# Nanobody design against a RelE/ParE family toxin

The target is a type II toxin-antitoxin system RelE/ParE family toxin from Bacteroidota.

Target sequence: MALTVEWSEDANESFERILDYLQSQWGLKVVRAFVRKTYEFLDLLVAFPEIGSVENSERQIRGFVLVKQITVFYIRKNDSIVLLNFYDNRQKPTSKRR

Starting nanobody, numbered sequentially along the chain: QVQLQESGGGLVQAGGSLRLSCAAAGRVSSITYTGWFRQAPGKEREFVGTMKLSDGNTYYADSVKGRFIISRDNAKNTVYLQMNSLKPEDTAVYYCAATTRDKRTGEVTRYWGQGTQVTVSS

Modelled complex:
Amino acid sequence: MALTVEWSEDANESFERILDYLQSQWGLKVVRAFVRKTYEFLDLLVAFPEIGSVENSERQIRGFVLVKQITVFYIRKNDSIVLLNFYDNRQKPTSKRR
Amino acid sequence: QVQLQESGGGLVQAGGSLRLSCAAAGRVSSITYTGWFRQAPGKEREFVGTMKLSDGNTYYADSVKGRFIISRDNAKNTVYLQMNSLKPEDTAVYYCAATTRDKRTGEVTRYWGQGTQVTVSS
């Protein structure tokens, strides 16, 4: 059975905020590069869900540094991977999702 | 179907090096990623590193970055794990893994080798 990727509301909102920021500061080419990087990560994530570091062992929340400034947090469920949020690493030490 | 066979494990002193091999057979053209995992006694299997075969990009666990290098020989359908500066903490059974992706359905299937023992003495 294919492993699916689900986007939580927080993941969608944080991703959109990052895209808006990148477009306003650096333009559309940087936005396209970030989107490409994100989807390359999703392909890798489906292939190996264990690639991210465990950041909350009780909830099994994993994090992967997508680019230097952005970490994506996710959790594995039965037949899906749920993206929890995209976090700006320069805003430490804000809460990691669930 | 894909079959994977690891080789190259053994006993090595701390600070030493080993190179593991993972030979793939079967429907090898469908493989999209090859990876390495390891399992120490009493611990869960943990990710070591992976290579995306289409572009050769590699990704490593933090514990092995800078010491382990994944490479490949496409002519032999073989992926290697070069392990340098080995530590006793690297002692584990090392498993090769491969992922195939069905282009029509998107279904991902993972295949595992039988494992090869690496023992690093102090």

All structures and outcomes here are computed, and none has been confirmed by experiment.

Round 1. The replacement is Arg101→Tyr, in the binder's CDR3, where the arginine forms a salt bridge with target Asp43. Owing to this replacement, the predicted complex weakens. The tyrosine finds no stable partner, and binder Tyr33 stops packing against Asp43. A neutral ring probably cannot stand in for a positive charge beside this carboxylate.

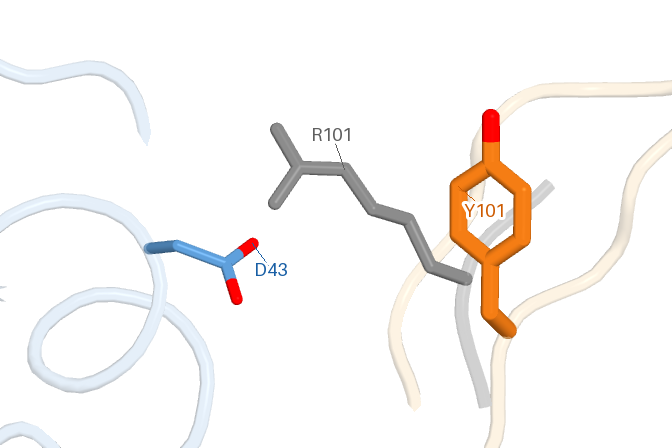
Arg101→Tyr near target Asp43, with the old side chain in gray, the new one in orange and target residues in blue. Throughout, dashed lines are the polar contacts of just the one model drawn; some don't hold up in repeat predictions, and the text doesn't count them.

Round 2. Thr99→Lys changes a CDR3 residue that rests against target Ala47 and hydrogen-bonds to its backbone. After the replacement, the binder is predicted to bind far more loosely, and it has no reliable modelled pose. A long, charged side chain may fit poorly where the compact threonine lies so close to the target.

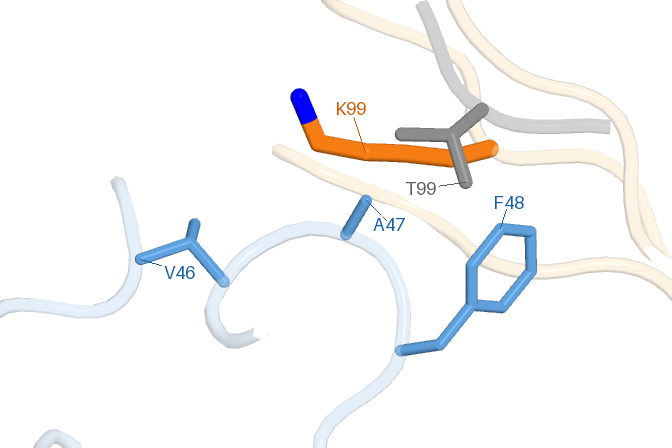
Thr99→Lys with target Val46, Ala47 and Phe48.

Round 3. The binder receives Tyr33→Leu + Gly35→Glu + Gly106→Ala. In CDR1, Tyr33 lies against target Asp43, Leu44, Ala47 and Phe48, hydrogen-bonding to Asp43 and the Leu44 backbone. Gly35 grazes target Phe48, and Gly106 in CDR3 grazes target Ala2. The predicted outcome for binding is a steep decline, with no dependable pose. Losing the ring or placing a charge beside Phe48 could be responsible, but the effects cannot be separated.

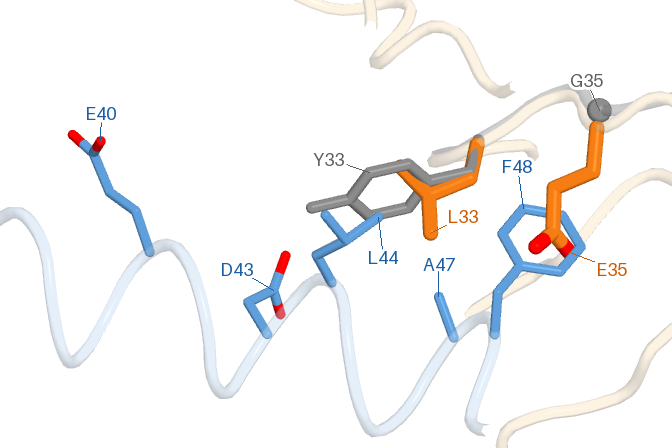
Tyr33→Leu + Gly35→Glu, laid onto the incumbent's pose, with target Asp43, Leu44, Ala47 and Phe48.

Round 4. Tyr33→Thr + Glu107→Met + Val108→Phe alters the same tyrosine and two CDR3 residues. Glu107 touches target Met1 and Ala2 and hydrogen-bonds to the Met1 backbone, while Val108 meets target Val46. The combination is predicted to be a major setback. The binder's placement becomes uncertain, perhaps because threonine covers less surface than the ring or because phenylalanine crowds Val46.

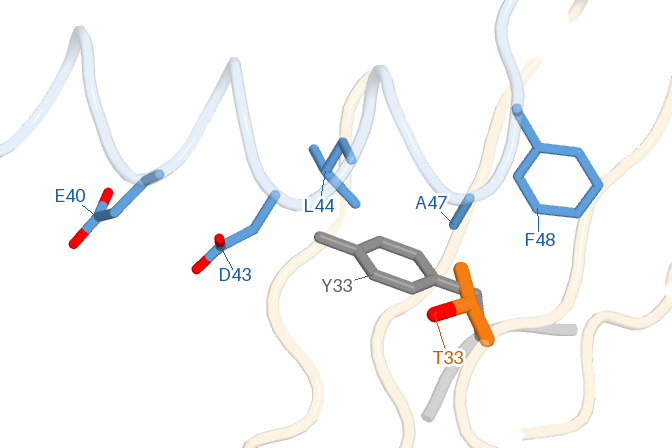
Tyr33→Thr with target Asp43, Leu44, Ala47 and Phe48.

Round 5. Thr50→Trp replaces a CDR2 residue that sits against target Phe48. With tryptophan here, the predicted complex weakens sharply. No convincing pose emerges, which suggests that the space around Phe48 is too tight for a bulky indole.

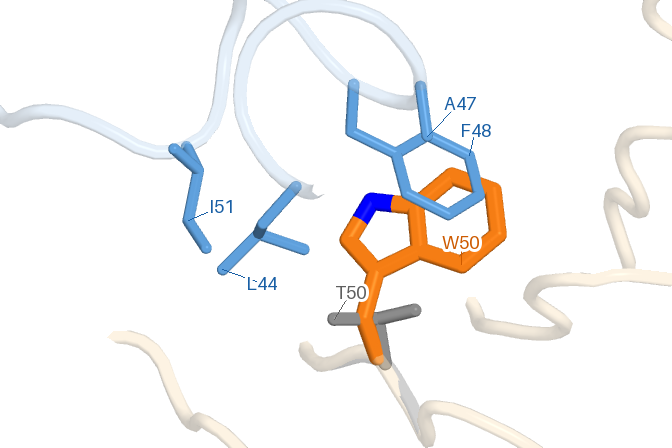
Thr50→Trp, laid onto the incumbent's pose, with target Leu44, Ala47, Phe48 and Ile51.

Round 6. Glu107→Ala removes the binder side chain that reaches target Met1 and Ala2. Afterward, the binder is expected to bind as before, and the incumbent stays. The alanine only brushes Ala2, while binder Phe47 picks up target Glu50. The hold on the target's N-terminus appears to contribute little.

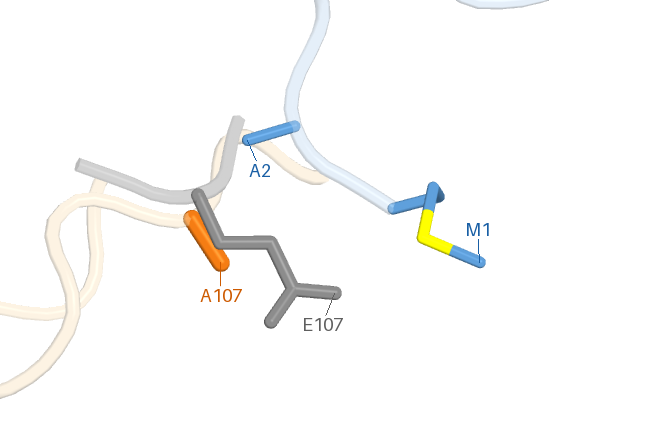
Glu107→Ala with target Met1 and Ala2.

Round 7. The change is Ser30→Ala, at a CDR1 position with no lasting target contact. The predicted outcome for binding is essentially no change, so it is not kept. Alanine also stays clear of the target, which probably explains the tolerance, although binder Thr99 gains contact with target Phe48.

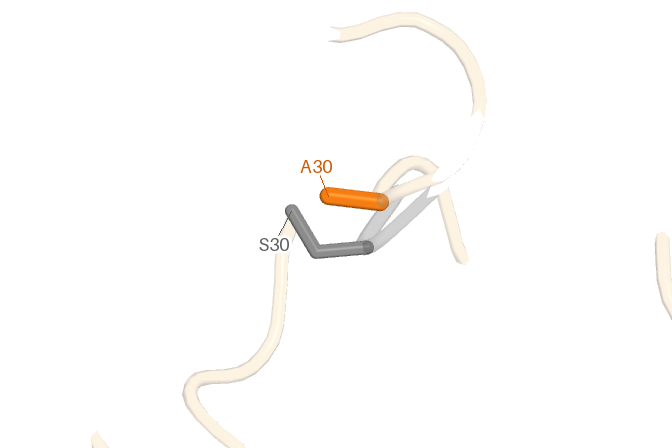
Ser30→Ala, with no target residue close enough to draw.

Round 8. Tyr33→Ser + Gly35→Asn + Arg110→Lys changes the CDR1 tyrosine, the glycine by target Phe48, and a CDR3 arginine. That arginine lies on Phe48, pairs with target Glu50 and sits near the like charge of target Arg76. The set is likely a setback. Lys110 keeps Phe48 and the salt bridge, and Asn35 meets Phe48, but Ser33 loses touch with the target. The pose shifts, taking binder Thr50 off Phe48 and binder Thr99 off target Ala47. The missing ring is a plausible cause, though not an isolated one.

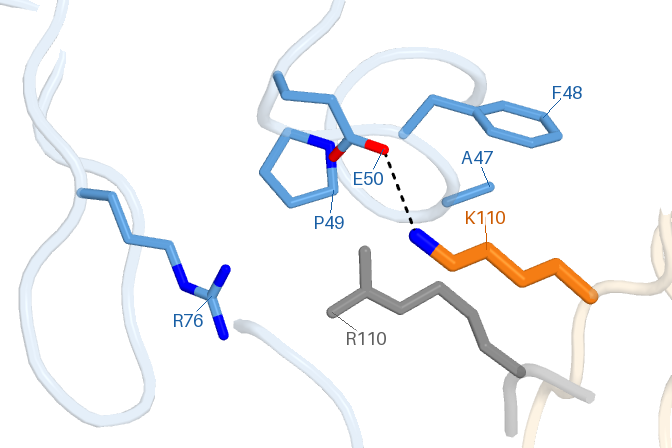
Arg110→Lys with target Phe48, Glu50 and Arg76.

Round 9. Tyr33→Phe + Ala97→Val + Thr99→Phe removes the tyrosine's hydroxyl and enlarges two CDR3 residues, which touch target Phe48 and Ala47 respectively. Owing to these replacements, the modelled complex weakens. All three new side chains reach Phe48, but the hydrogen bonds from positions 33 and 99 disappear, and binder Val108 leaves target Val46. Added bulk may not make up for those losses.

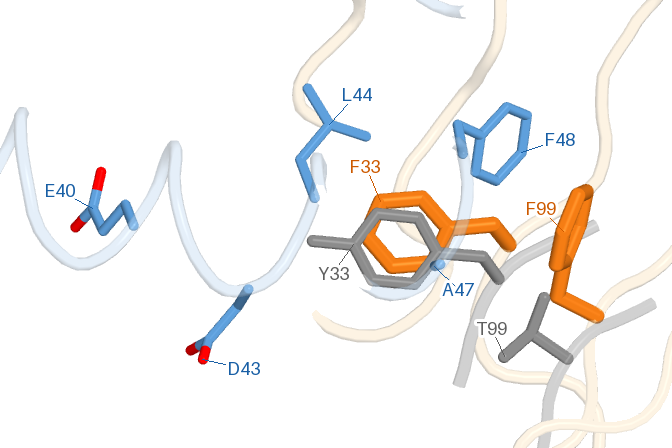
Tyr33→Phe + Thr99→Phe with target Leu44, Ala47 and Phe48.

Round 10. Tyr33→Trp + Gly35→Arg + Glu107→Asp enlarges both CDR1 residues facing target Phe48 and shortens the one at target Met1. After these replacements, the binder is predicted to bind much more loosely, with no trustworthy pose. Since position 107 tolerates alanine, crowding or buried charge in CDR1 is the more plausible cause.

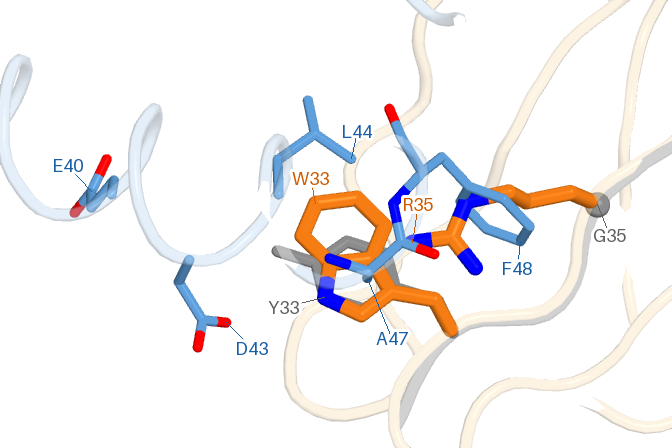
Tyr33→Trp + Gly35→Arg, laid onto the incumbent's pose, with target Asp43, Leu44, Ala47 and Phe48.

Round 11. Lys103→Pro is made at a CDR3 position that does not consistently touch the target. The predicted outcome for binding is about unchanged, and the incumbent stands. The proline makes no contact either, and the loop seems to accept its rigidity. A salt bridge appears between binder Lys52 and target Asp43 without evident benefit.

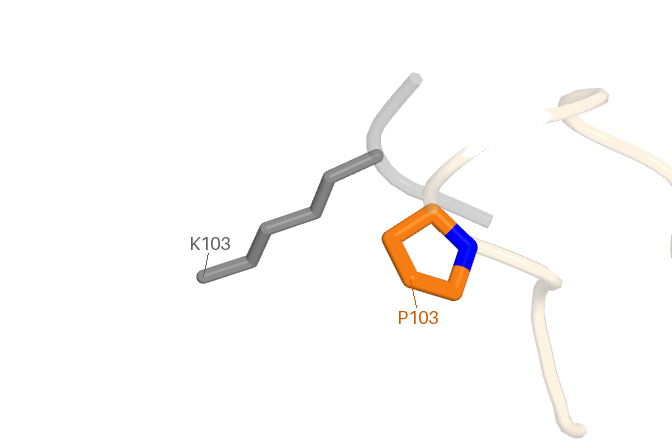
Lys103→Pro, with no target residue within drawing range.

Round 12. Tyr33→Ser + Arg101→Ser + Val108→Ser trims two binder residues that engage target Asp43 and one that touches target Val46. This is likely a setback, and the pose is unresolved. Serine is probably too short to supply either the packing or the reach to Asp43, in keeping with round 1.

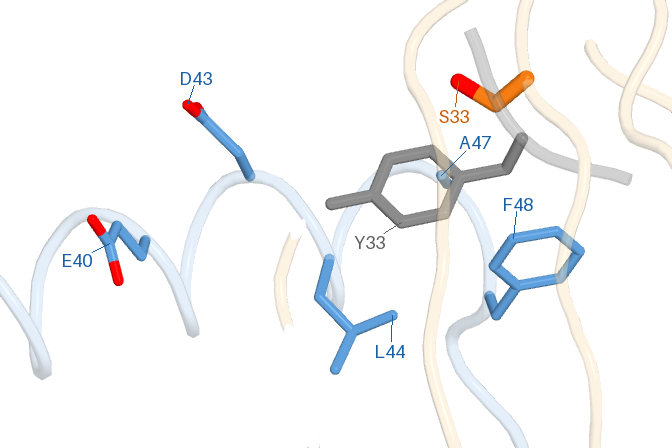
Tyr33→Ser with target Asp43, Leu44, Ala47 and Phe48.

Round 13. Thr99→Glu returns to the binder residue hydrogen-bonded to the backbone of target Ala47. Owing to the replacement, the predicted complex weakens, and no pose is well supported. With lysine also disfavored, the site seems to reject long, charged side chains of either sign.

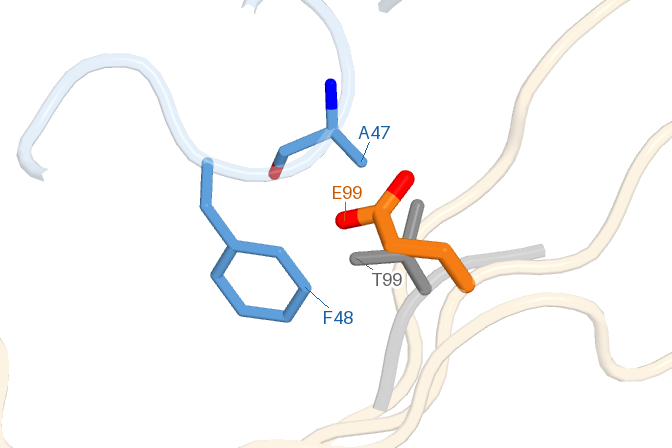
Thr99→Glu with target Ala47 and Phe48.

Round 14. Leu53→Met changes a CDR2 residue with no regular target contact. After it, the binder is predicted to bind tighter, and this design becomes the incumbent. Met53 also stays off the target. Elsewhere, binder Thr99 gains target Phe48, and binder Arg110 hydrogen-bonds to the backbone of target Ala47 and is no longer close to target Arg76. The benefit may be indirect, through a small adjustment in how the loops sit.

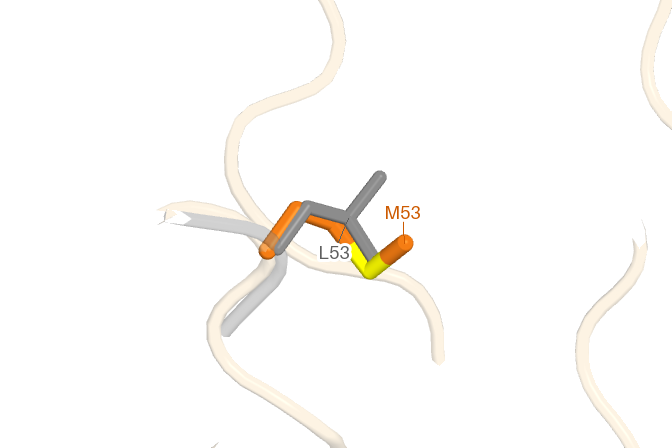
Leu53→Met, with no target residue near enough to show.

Round 15. The new incumbent receives Tyr33→Phe + Asn57→Thr + Tyr59→Met. Tyr33 still covers target Asp43, Leu44, Ala47 and Phe48, with its hydrogen bonds. In CDR2, Asn57 has no stable contact and Tyr59 touches target Leu44. The predicted outcome for binding is an improvement, and all three are carried forward. Phe33 keeps its packing on Asp43, Leu44 and Ala47, and Thr57 reaches target Glu40. Met59 spreads across target Lys37, Glu40, Phe41, Leu44 and Phe64, while binder framework residues Phe47 and Asp62 gain target Phe64 and Val65 respectively. Flexible methionine may follow this surface better than a rigid ring, though no replacement is tested alone.

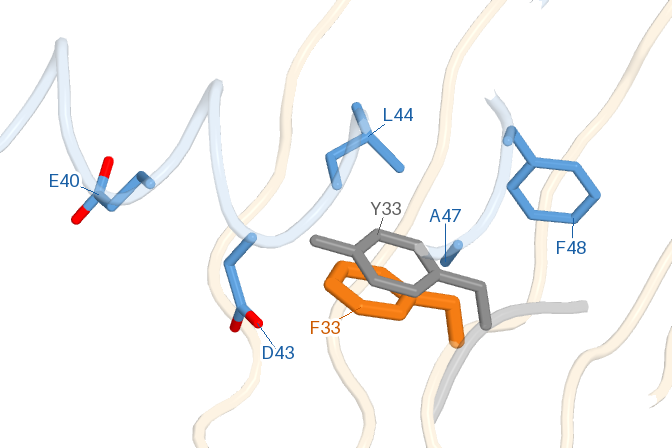
Tyr33→Phe with target Glu40, Asp43, Leu44, Ala47 and Phe48.

Round 16. Phe33→Tyr + Thr57→Ser + Thr99→Ser restores the hydroxyl over the target helix and takes a methyl group from each threonine. Thr57 touches target Glu40, and Thr99 touches target Ala47 and Phe48. The combination is predicted to be a severe setback. Tyr33 again hydrogen-bonds to target Asp43, but Ser57 loses Glu40 and Ser99 keeps only Ala47. Binder Met59 also lets go of target Lys37 and Glu40, and binder Lys52 loses its salt bridge to Asp43. The lost contacts probably outweigh the regained hydrogen bond.

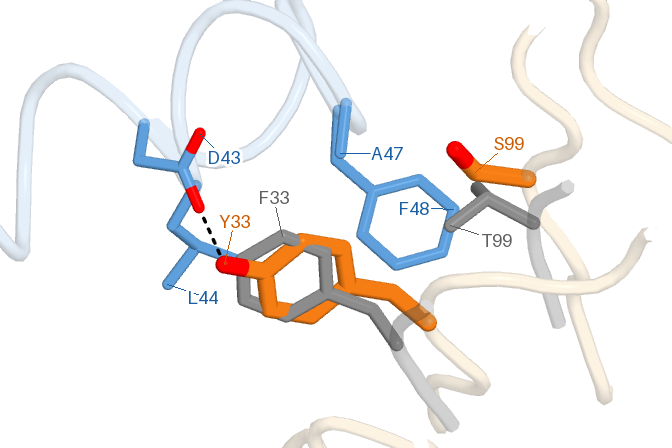
Phe33→Tyr + Thr99→Ser with target Asp43, Leu44, Ala47 and Phe48.

Round 17. Thr32→Asp changes a CDR1 residue that has no persistent contact with the target. Owing to this replacement, the predicted complex strengthens, and the design becomes the incumbent. Asp32 does not engage the target either, so the contacts leave the gain unexplained.

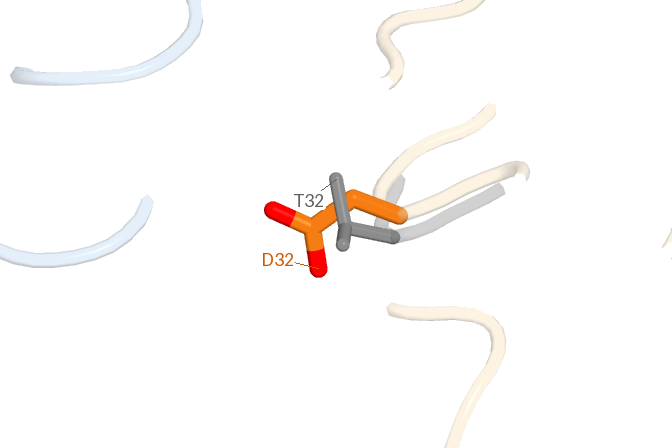
Thr32→Asp, with no target residue close enough to appear.

The best design overall carries Thr32→Asp + Tyr33→Phe + Leu53→Met + Asn57→Thr + Tyr59→Met. It is predicted to bind far better than the starting nanobody, and its modelled interface is confident.

Final sequence: QVQLQESGGGLVQAGGSLRLSCAAAGRVSSIDFTGWFRQAPGKEREFVGTMKMSDGTTMYADSVKGRFIISRDNAKNTVYLQMNSLKPEDTAVYYCAATTRDKRTGEVTRYWGQGTQVTVSS

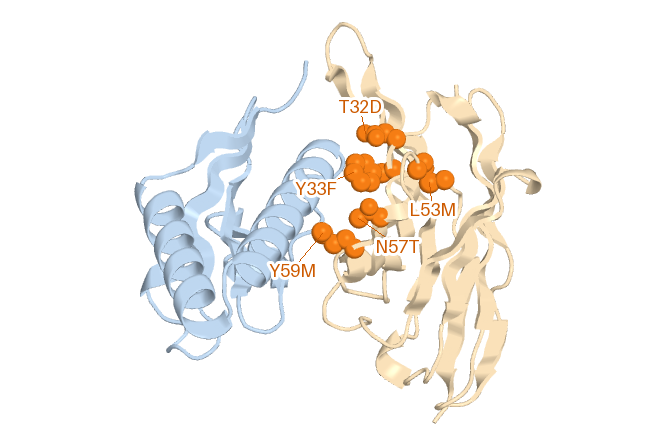
The final complex, with the target in pale blue, the binder in pale orange and the side chains that differ from the start as orange spheres.

The predictions favor a close, largely nonpolar fit over target Leu44, Ala47 and Phe48, where a helix runs into a loop. On the binder, this means a single aromatic ring at position 33, with no need for a hydroxyl in the final setting. It also means compact residues at 35, 50, 97 and 99, with threonine preferred at 50 and 99. Framework Phe37 and Phe47 cover target Ile51, and Arg110 lies on Phe48 while bonding to the Ala47 backbone.

At target Asp43, the predictions favor positive charge, supplied by binder Arg101 and Lys52. They also favor the set containing binder Thr57 and Met59, which extends the interface toward target Lys37, Glu40, Phe41 and Phe64. Binder Met53 and Asp32 are predicted to help without direct contact, while positions 30, 103 and 107 tolerate the single replacements tried.

The changes to avoid, on these predictions, are tryptophan at binder position 50, long charged residues at 99 and loss of the charge at 101. Small residues at 33 and charged ones at 35 also appear unfavorable, though that evidence comes only from combined replacements.